The target was a U2A'/phosphoprotein 32 family A C-terminal domain-containing protein from Mollusca.

Target sequence: MALTEAKSGARARWSLAYSNLAGPPVELTRKYGNIIEELDMSNNRVSDLRFLADFPKLNTLVVDHNAIHSHVKIPYMPGLHTIWLNHNSVKNLGIFLETLSKNCPNLRYLSLMNNEAAPSYFNGGTLQQYTEFRYLVISSLSKLEYLDFQPVTQQERREAEKAYSIKVKKKTSKGSIKKSSTENLS

Starting nanobody, numbered sequentially along the chain: EVQLVESGGGLVKPGGSLRLSCAASGFTFSTYIMAWFRQAPGKEREFVSAINTRGKTGYADSVKGRFTISRDNAKNSLYLQMNSLRAEDTAVYYCAAIGEDRGSFFSPRSVDYWGQGTLVTVSS

Computed backbone of the complex, before any changes:
Amino acid sequence: MALTEAKSGARARWSLAYSNLAGPPVELTRKYGNIIEELDMSNNRVSDLRFLADFPKLNTLVVDHNAIHSHVKIPYMPGLHTIWLNHNSVKNLGIFLETLSKNCPNLRYLSLMNNEAAPSYFNGGTLQQYTEFRYLVISSLSKLEYLDFQPVTQQERREAEKAYSIKVKKKTSKGSIKKSSTENLS
Amino acid sequence: EVQLVESGGGLVKPGGSLRLSCAASGFTFSTYIMAWFRQAPGKEREFVSAINTRGKTGYADSVKGRFTISRDNAKNSLYLQMNSLRAEDTAVYYCAAIGEDRGSFFSPRSVDYWGQGTLVTVSS
Repeated sequence: MALTEAKSGARARWSLAYSNLAGPPVELTRKYGNIIEELDMSNNRVSDLRFLADFPKLNTLVVDHNAIHSHVKIPYMPGLHTIWLNHNSVKNLGIFLETLSKNCPNLRYLSLMNNEAAPSYFNGGTLQQYTEFRYLVISSLSKLEYLDFQPVTQQERREAEKAYSIKVKKKTSKGSIKKSSTENLS
Repeated sequence: EVQLVESGGGLVKPGGSLRLSCAASGFTFSTYIMAWFRQAPGKEREFVSAINTRGKTGYADSVKGRFTISRDNAKNSLYLQMNSLRAEDTAVYYCAAIGEDRGSFFSPRSVDYWGQGTLVTVSS
């Protein structure tokens, strides 16, 4: 196998799951950071994502079961299109989505199950609150194709637009533009 | 072959109690969210209670405080203790297994495996 095909092998795809790590080892980052495309750090102690700047080719990040919170800092990662963040500590959805939309503008796959910000049967949430959660996430991430392993449908995007309108220039804030709670995030 | 077999249903007077059991086989029980749904005649199947892989529980508002879900991973068994039963609780009760990756909210369509159901009748 040529080195280019190693992108689908051990050097382009790495799992450091269950390793009690706060971040990827310096040696891995030094040796392979420029070629790693998929990184699994599930079941660790990650709370800081600034290390992603050392992985310029990363398109897929799995950080399930870590300690990531609402104010996590993320470098600019236009090539990152998949993030799994299940079982973390995201509480303030608005702050988190602002960071994500700015720094991961091409995100296609996101999962936030089992975070306080994501309503569920297990944290006292309701189905209506979960629907509103989906609409807010969808409206914030224009290229999102899947949320919580469920497809983002065309109908959901229409409903998200109605609920959380992207600011449109054709209408002033004084006009009769339909409004949602999106203006409350700034 | 995956099997979920419910038991413990029956006829009970209002205010009474029943304990439902669900014996599971053919899959790794401890890695699934387990749930109870129920279906009254002429109504859609509705969520009653769930317990996730870490033992966290959730309840429908109509049963909160009266029903208690539990699981025993060593016996591959799910339980529902139903107290203070009312006529409105009359339904067929179904055991359900749901993959952890579906775990925020789930409808009957999200369920991977269903039991055949056990009838609970609450009648004077």

Every structure and binding outcome here was computed, and none was measured.

The first candidate carried I33V+S104G and, per the model, probably left affinity about where it was. In the binder's CDR1, Ile33 had rested against target Phe122, which the shorter valine only grazed. In CDR3, Gly104 gave up the serine's packing against target Ser120 and Tyr130 but kept the backbone hydrogen bond to Tyr121, a bond that needs no side chain. The lost packing seemed to matter little, and the starting nanobody remained the template, the best design so far and the base for further mutations.

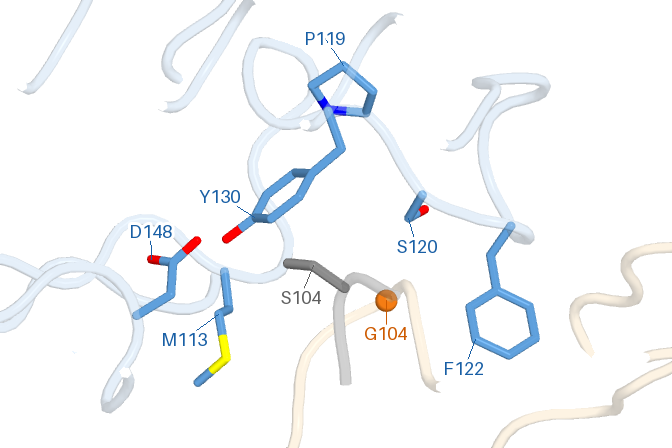
S104G is shown with the old side chain in gray, the new residue in orange and target residues, including Ser120 and Tyr130, in blue. The close-ups each come from a single predicted structure, whose polar contacts are dashed; the text counts only contacts that most of the models share.

Predicted engagement of the target by the G103L+F105L candidate waned sharply. In the template, binder Phe105 had nestled among target Pro119, Ser120, Tyr121, Gly125, Thr126, Leu127 and Tyr130, while binder Gly103 just brushed target Met113. The candidate could not be placed reliably. Leucine may have filled the ring's site poorly, or a side chain at 103 may have crowded the loop. The template was kept.

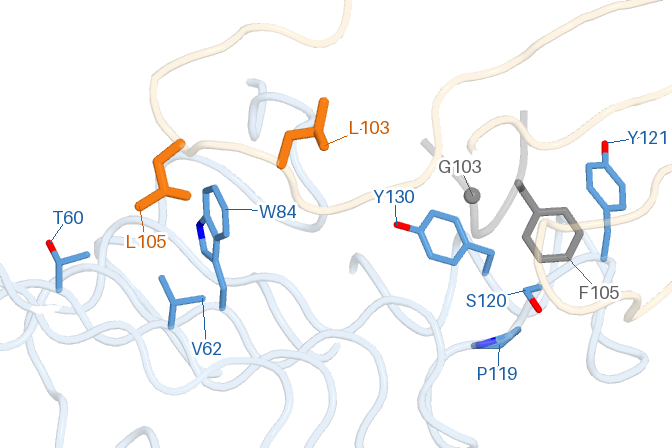
G103L+F105L is laid onto the template's pose, with target Trp84, Pro119, Tyr121 and Tyr130.

As for R54K+F106N, this candidate was predicted to bind far more loosely than the template. Arg54 in the binder's CDR2 had hydrogen-bonded to target His65, and binder Phe106 had lain against target Tyr121 and Phe122, with a backbone hydrogen bond to Tyr121. No dependable complex emerged. Putting a small polar amide into an aromatic cluster looked more disruptive than exchanging two positive residues, though the effects were not separated. Neither mutation was retained.

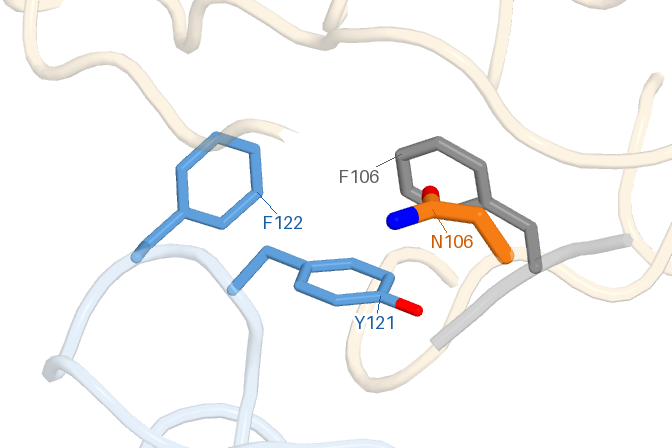
F106N is shown beside target Tyr121 and Phe122.

When it came to K56N+D101R+D112L, modelled binding got better. Binder Asp101 had only skimmed target Met113 and Phe149, whereas arginine lay against Trp84 and Phe149, plausibly because its long chain and flat, positive tip suit aromatic rings. Binder Asn56 met target Phe122 as the lysine had, and position 112 made no steady contact before or after. Binder Arg54 also gained packing against target His87. The contacts pointed toward Arg101 without isolating it, and all three mutations went into the new template.

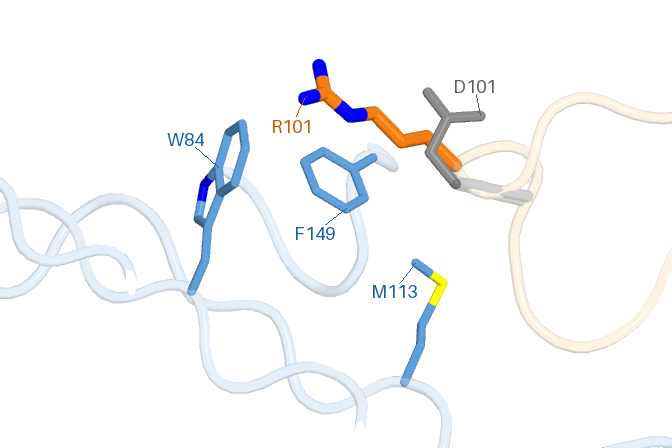
D101R is shown with target Trp84, Met113 and Phe149.

According to the model, R101G+S104G probably lowered affinity relative to that new template. Binder Gly101 lost the contacts with target Trp84 and Phe149 and scarcely reached Gln150, while binder Gly104 preserved the backbone bond to target Tyr121. The binder's Arg54 and Glu100, both hydrogen-bonded to target His87 in the template, let go of it. New packing between binder Arg102 and target Gln150 apparently did not compensate, and the candidate was dropped.

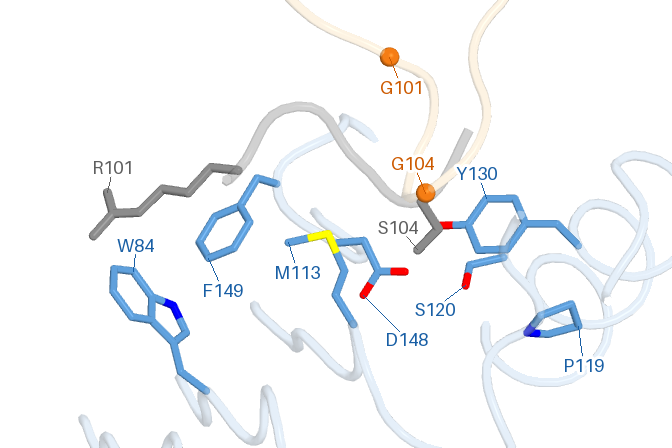
R101G+S104G is shown with target Trp84, Ser120, Tyr130 and Phe149.

Computed engagement fell steeply with R101D+S104G+P108V. Back at binder position 101, aspartate hydrogen-bonded to target His87 in place of the arginine's packing against Trp84 and Phe149, and binder Glu100 lost its own bond to that histidine. The neighbouring acids may have competed for one partner. Binder Gly104 still held the backbone of target Tyr121, and neither proline nor valine at 108 made steady contact, although removing a proline could have loosened CDR3. The template stood.

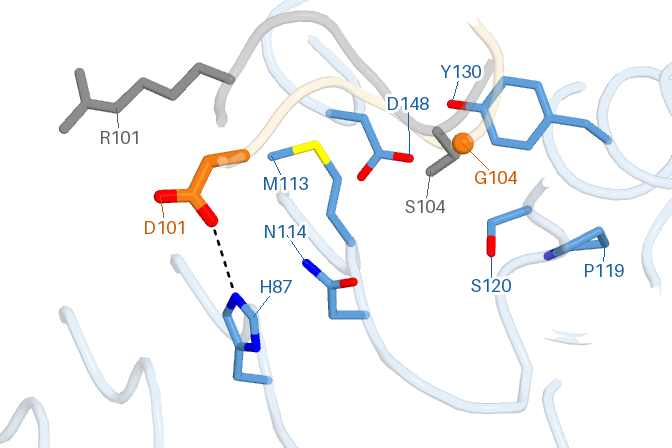
R101D+S104G is shown with target His87, Met113, Ser120 and Tyr130.

With G58Q+R101S, the nanobody was expected to hold the target much more loosely. Gly58 in the binder's CDR2 had sat at the very edge of target Tyr121 and Phe122, and binder Arg101 had covered target Trp84 and Phe149. The candidate's placement was too uncertain to read contacts from. Serine was presumably too short to replace arginine, and glutamine may have lacked room beside the aromatic pair. Both mutations were discarded.

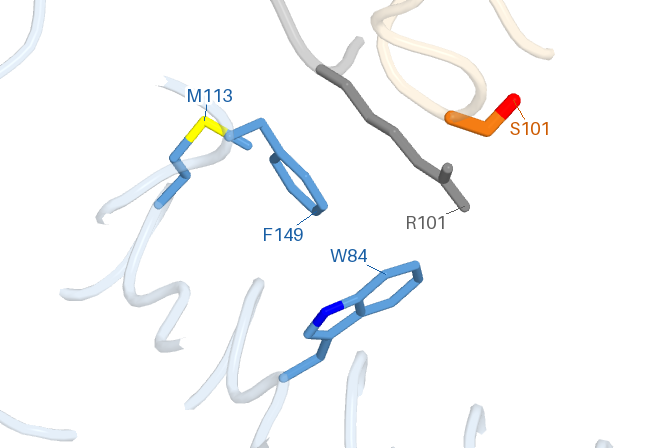
R101S is laid onto the template's pose, near target Trp84, Met113 and Phe149.

In the case of R54T+G103I, predicted binding got far worse. Binder Arg54 had both leaned on target His87 and hydrogen-bonded to it, and binder Gly103 had lightly touched target Met113. The model found no convincing arrangement for the candidate. Threonine may have fallen short of the histidine, but this was also the second large loss involving a bulky residue at 103, which suggested that the loop needed glycine's size or flexibility. The template did not change.

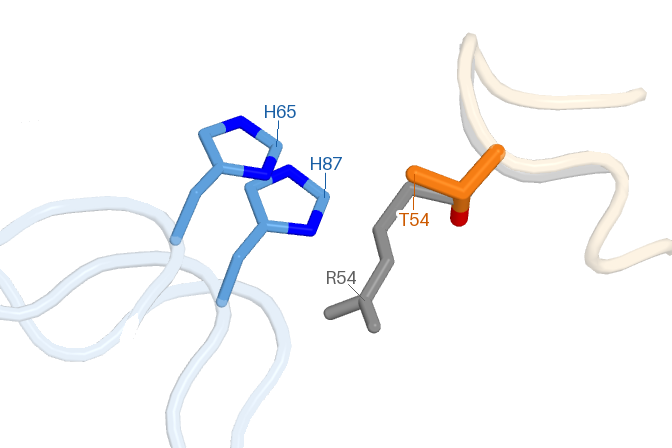
R54T is laid onto the template's pose, next to target His65 and His87.

Per the model, R54Q+E100D+R102N probably made little difference to affinity. Binder Gln54 kept a hydrogen bond to target His87 without the arginine's packing. The shorter Asp100 of the binder lost its bond to that histidine and only grazed target Met113, and position 102 traded a faint contact with target Gln150 for one with Met113. Neither arginine appeared essential in this combination, but with no gain the template stayed.

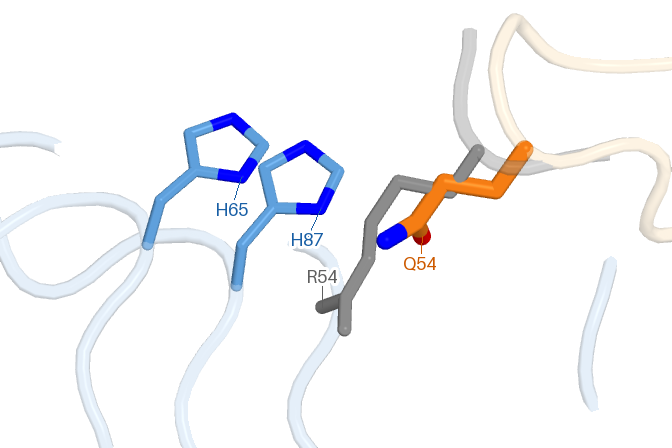
R54Q is shown with target His65 and His87.

Modelled engagement by the R54D+R102Y+S104G candidate weakened. Binder Asp54 still hydrogen-bonded to target His87, binder Tyr102 brushed target Met113 where arginine had brushed Gln150, and binder Gly104 kept its backbone bond while losing contact with target Ser120. Two unmutated binder residues also suffered: Glu100 lost its bond to target His87, and Arg101 came away from target Trp84. This suggested a shift in CDR3 that could not be assigned to any one mutation. The candidate was set aside.

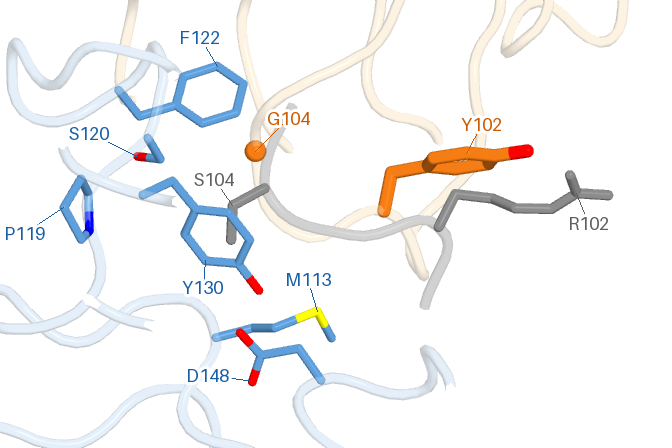
R102Y+S104G is shown with target Met113, Ser120, Tyr130 and Asp148.

As for R54D+N56P, this candidate was predicted to bind more tightly than the template. Binder Asp54 retained the hydrogen bond to target His87 but not the arginine's packing, and binder Pro56 sat against target Phe122 as asparagine had. The contacts alone did not explain the gain. Proline may have stiffened CDR2 while offering the aromatic ring a nonpolar surface, and a carboxylate is a good partner for histidine. The pair was carried forward together as the new template.

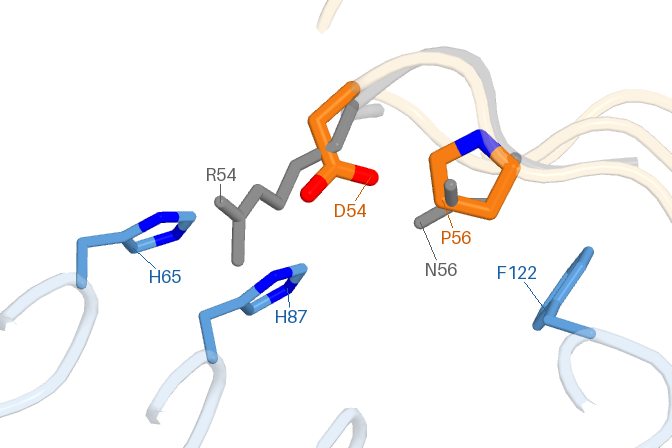
R54D+N56P is shown with target His65, His87 and Phe122.

When it came to D54Y+G58I+F105I, computed binding got much worse. In the template, binder Asp54 had bonded to target His87, binder Gly58 had skirted target Tyr121 and Phe122, and binder Phe105 had filled the site between target Pro119 and Tyr130. No trustworthy pose was obtained. Added bulk at either CDR2 position could have been responsible, as could a branched side chain in place of the flat ring at 105. None of the mutations was kept.

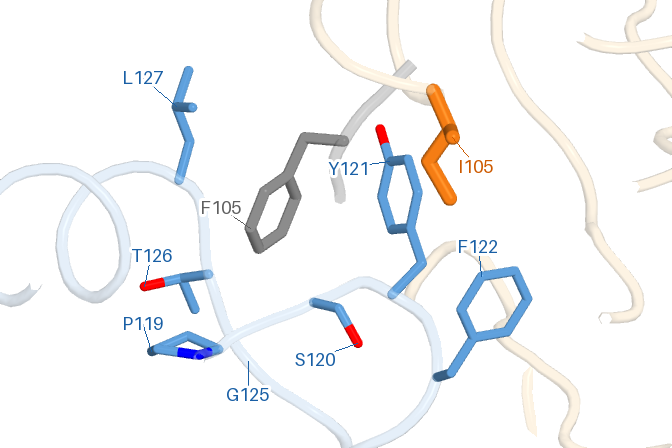
F105I is laid onto the template's pose, among target Pro119, Tyr121, Gly125 and Leu127.

The model indicated that E100D+S104E probably cut affinity severely. Binder Glu100 had hydrogen-bonded to target His87, and binder Ser104 had fitted against target Ser120 while pairing with the backbone of Tyr121. The candidate had no well-defined binding mode. Because E100D had been tolerated in an earlier combination, suspicion fell on Glu104, whose long, charged side chain may not have fitted where the two backbones met. The template was retained.

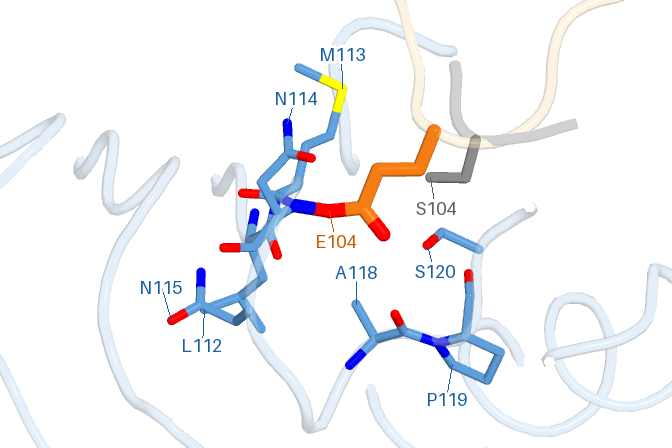
S104E is shown with target Met113, Asn114, Pro119 and Ser120.

Predicted engagement dropped heavily for D54N+S104E+F105V. These mutations altered the binder's partner for target His87, its serine against target Ser120 and its most widely contacting ring, and the resulting complex was too uncertain to interpret. Asparagine could in principle still bond to histidine, so the glutamate at 104 and the undersized valine at 105 were the likelier causes. The candidate went no further.

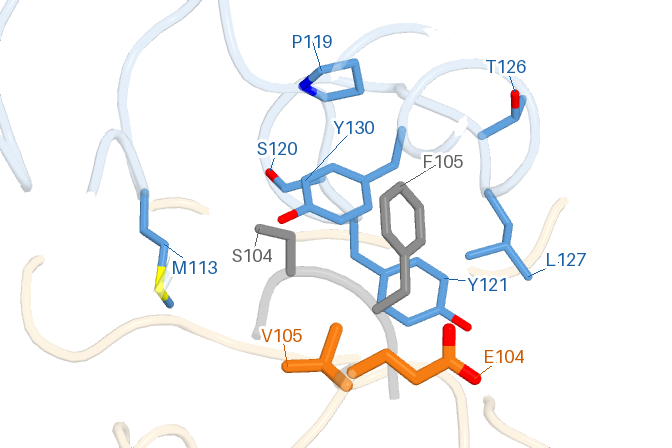
S104E+F105V is laid onto the template's pose, with target Ser120, Tyr121, Leu127 and Tyr130.

With F105I+F106H, the nanobody was expected to bind far more loosely. The two binder phenylalanines had together covered the target loop around Tyr121 and Phe122 and reached the helix bearing Leu127 and Tyr130. Without them, the model could not settle on a pose. Isoleucine kept the hydrophobicity without the ring, and histidine offered a smaller, more polar ring, so both shape and nonpolar surface may have mattered. The template again stood.

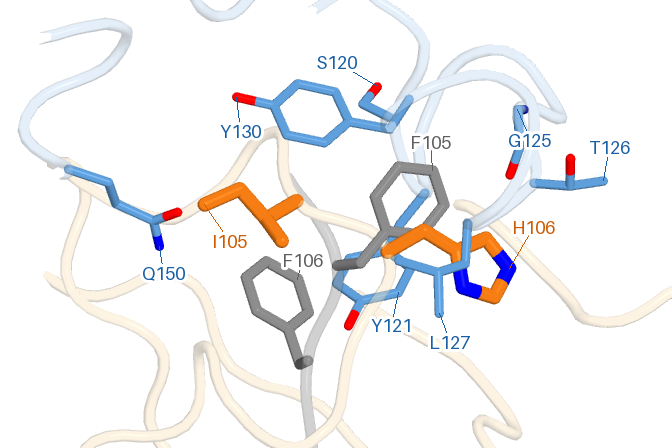
F105I+F106H is shown with target Tyr121, Thr126, Leu127 and Tyr130.

The best design overall was therefore the R54D+N56P candidate, which differed from the starting nanobody by R54D+K56P+D101R+D112L. Its predicted binding was far better than that of the start, and its interface was modelled with moderate confidence.

Final sequence: EVQLVESGGGLVKPGGSLRLSCAASGFTFSTYIMAWFRQAPGKEREFVSAINTDGPTGYADSVKGRFTISRDNAKNSLYLQMNSLRAEDTAVYYCAAIGERRGSFFSPRSVLYWGQGTLVTVSS

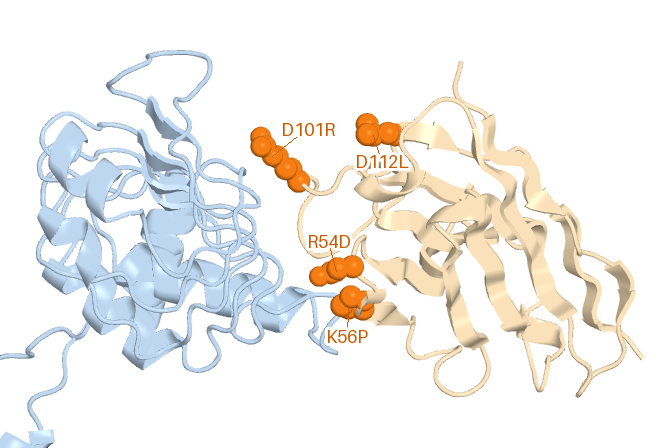
The whole final complex is shown with the target in pale blue, the binder in pale orange and the side chains that differ from the start as orange spheres.

The predictions favored a binder that gripped the target's Tyr121 and Phe122 loop with aromatic and other nonpolar side chains. Binder Phe105 and Phe106 formed the centre, with framework Phe47 against target Tyr121 and the binder's Ile33, Ala50, Asn52 and Pro56 around target Phe122. Beside this core, the preferred design placed a long, positive Arg101 against target Trp84 and Phe149. It also supplied hydrogen bonds from its Asp54 and Glu100 to target His87, and from its Asn52 to target Asn114. Binder position 54 accepted several polar side chains, while 104 seemed to need a small one, preferably serine, beside the backbone bond to target Tyr121.

The predictions disfavored every candidate that replaced binder Phe105, Phe106 or Arg101, enlarged Gly58 or Gly103, or put glutamate at 104. Each of these changes came with other mutations, so the case for avoiding them rested on recurring patterns rather than isolated tests.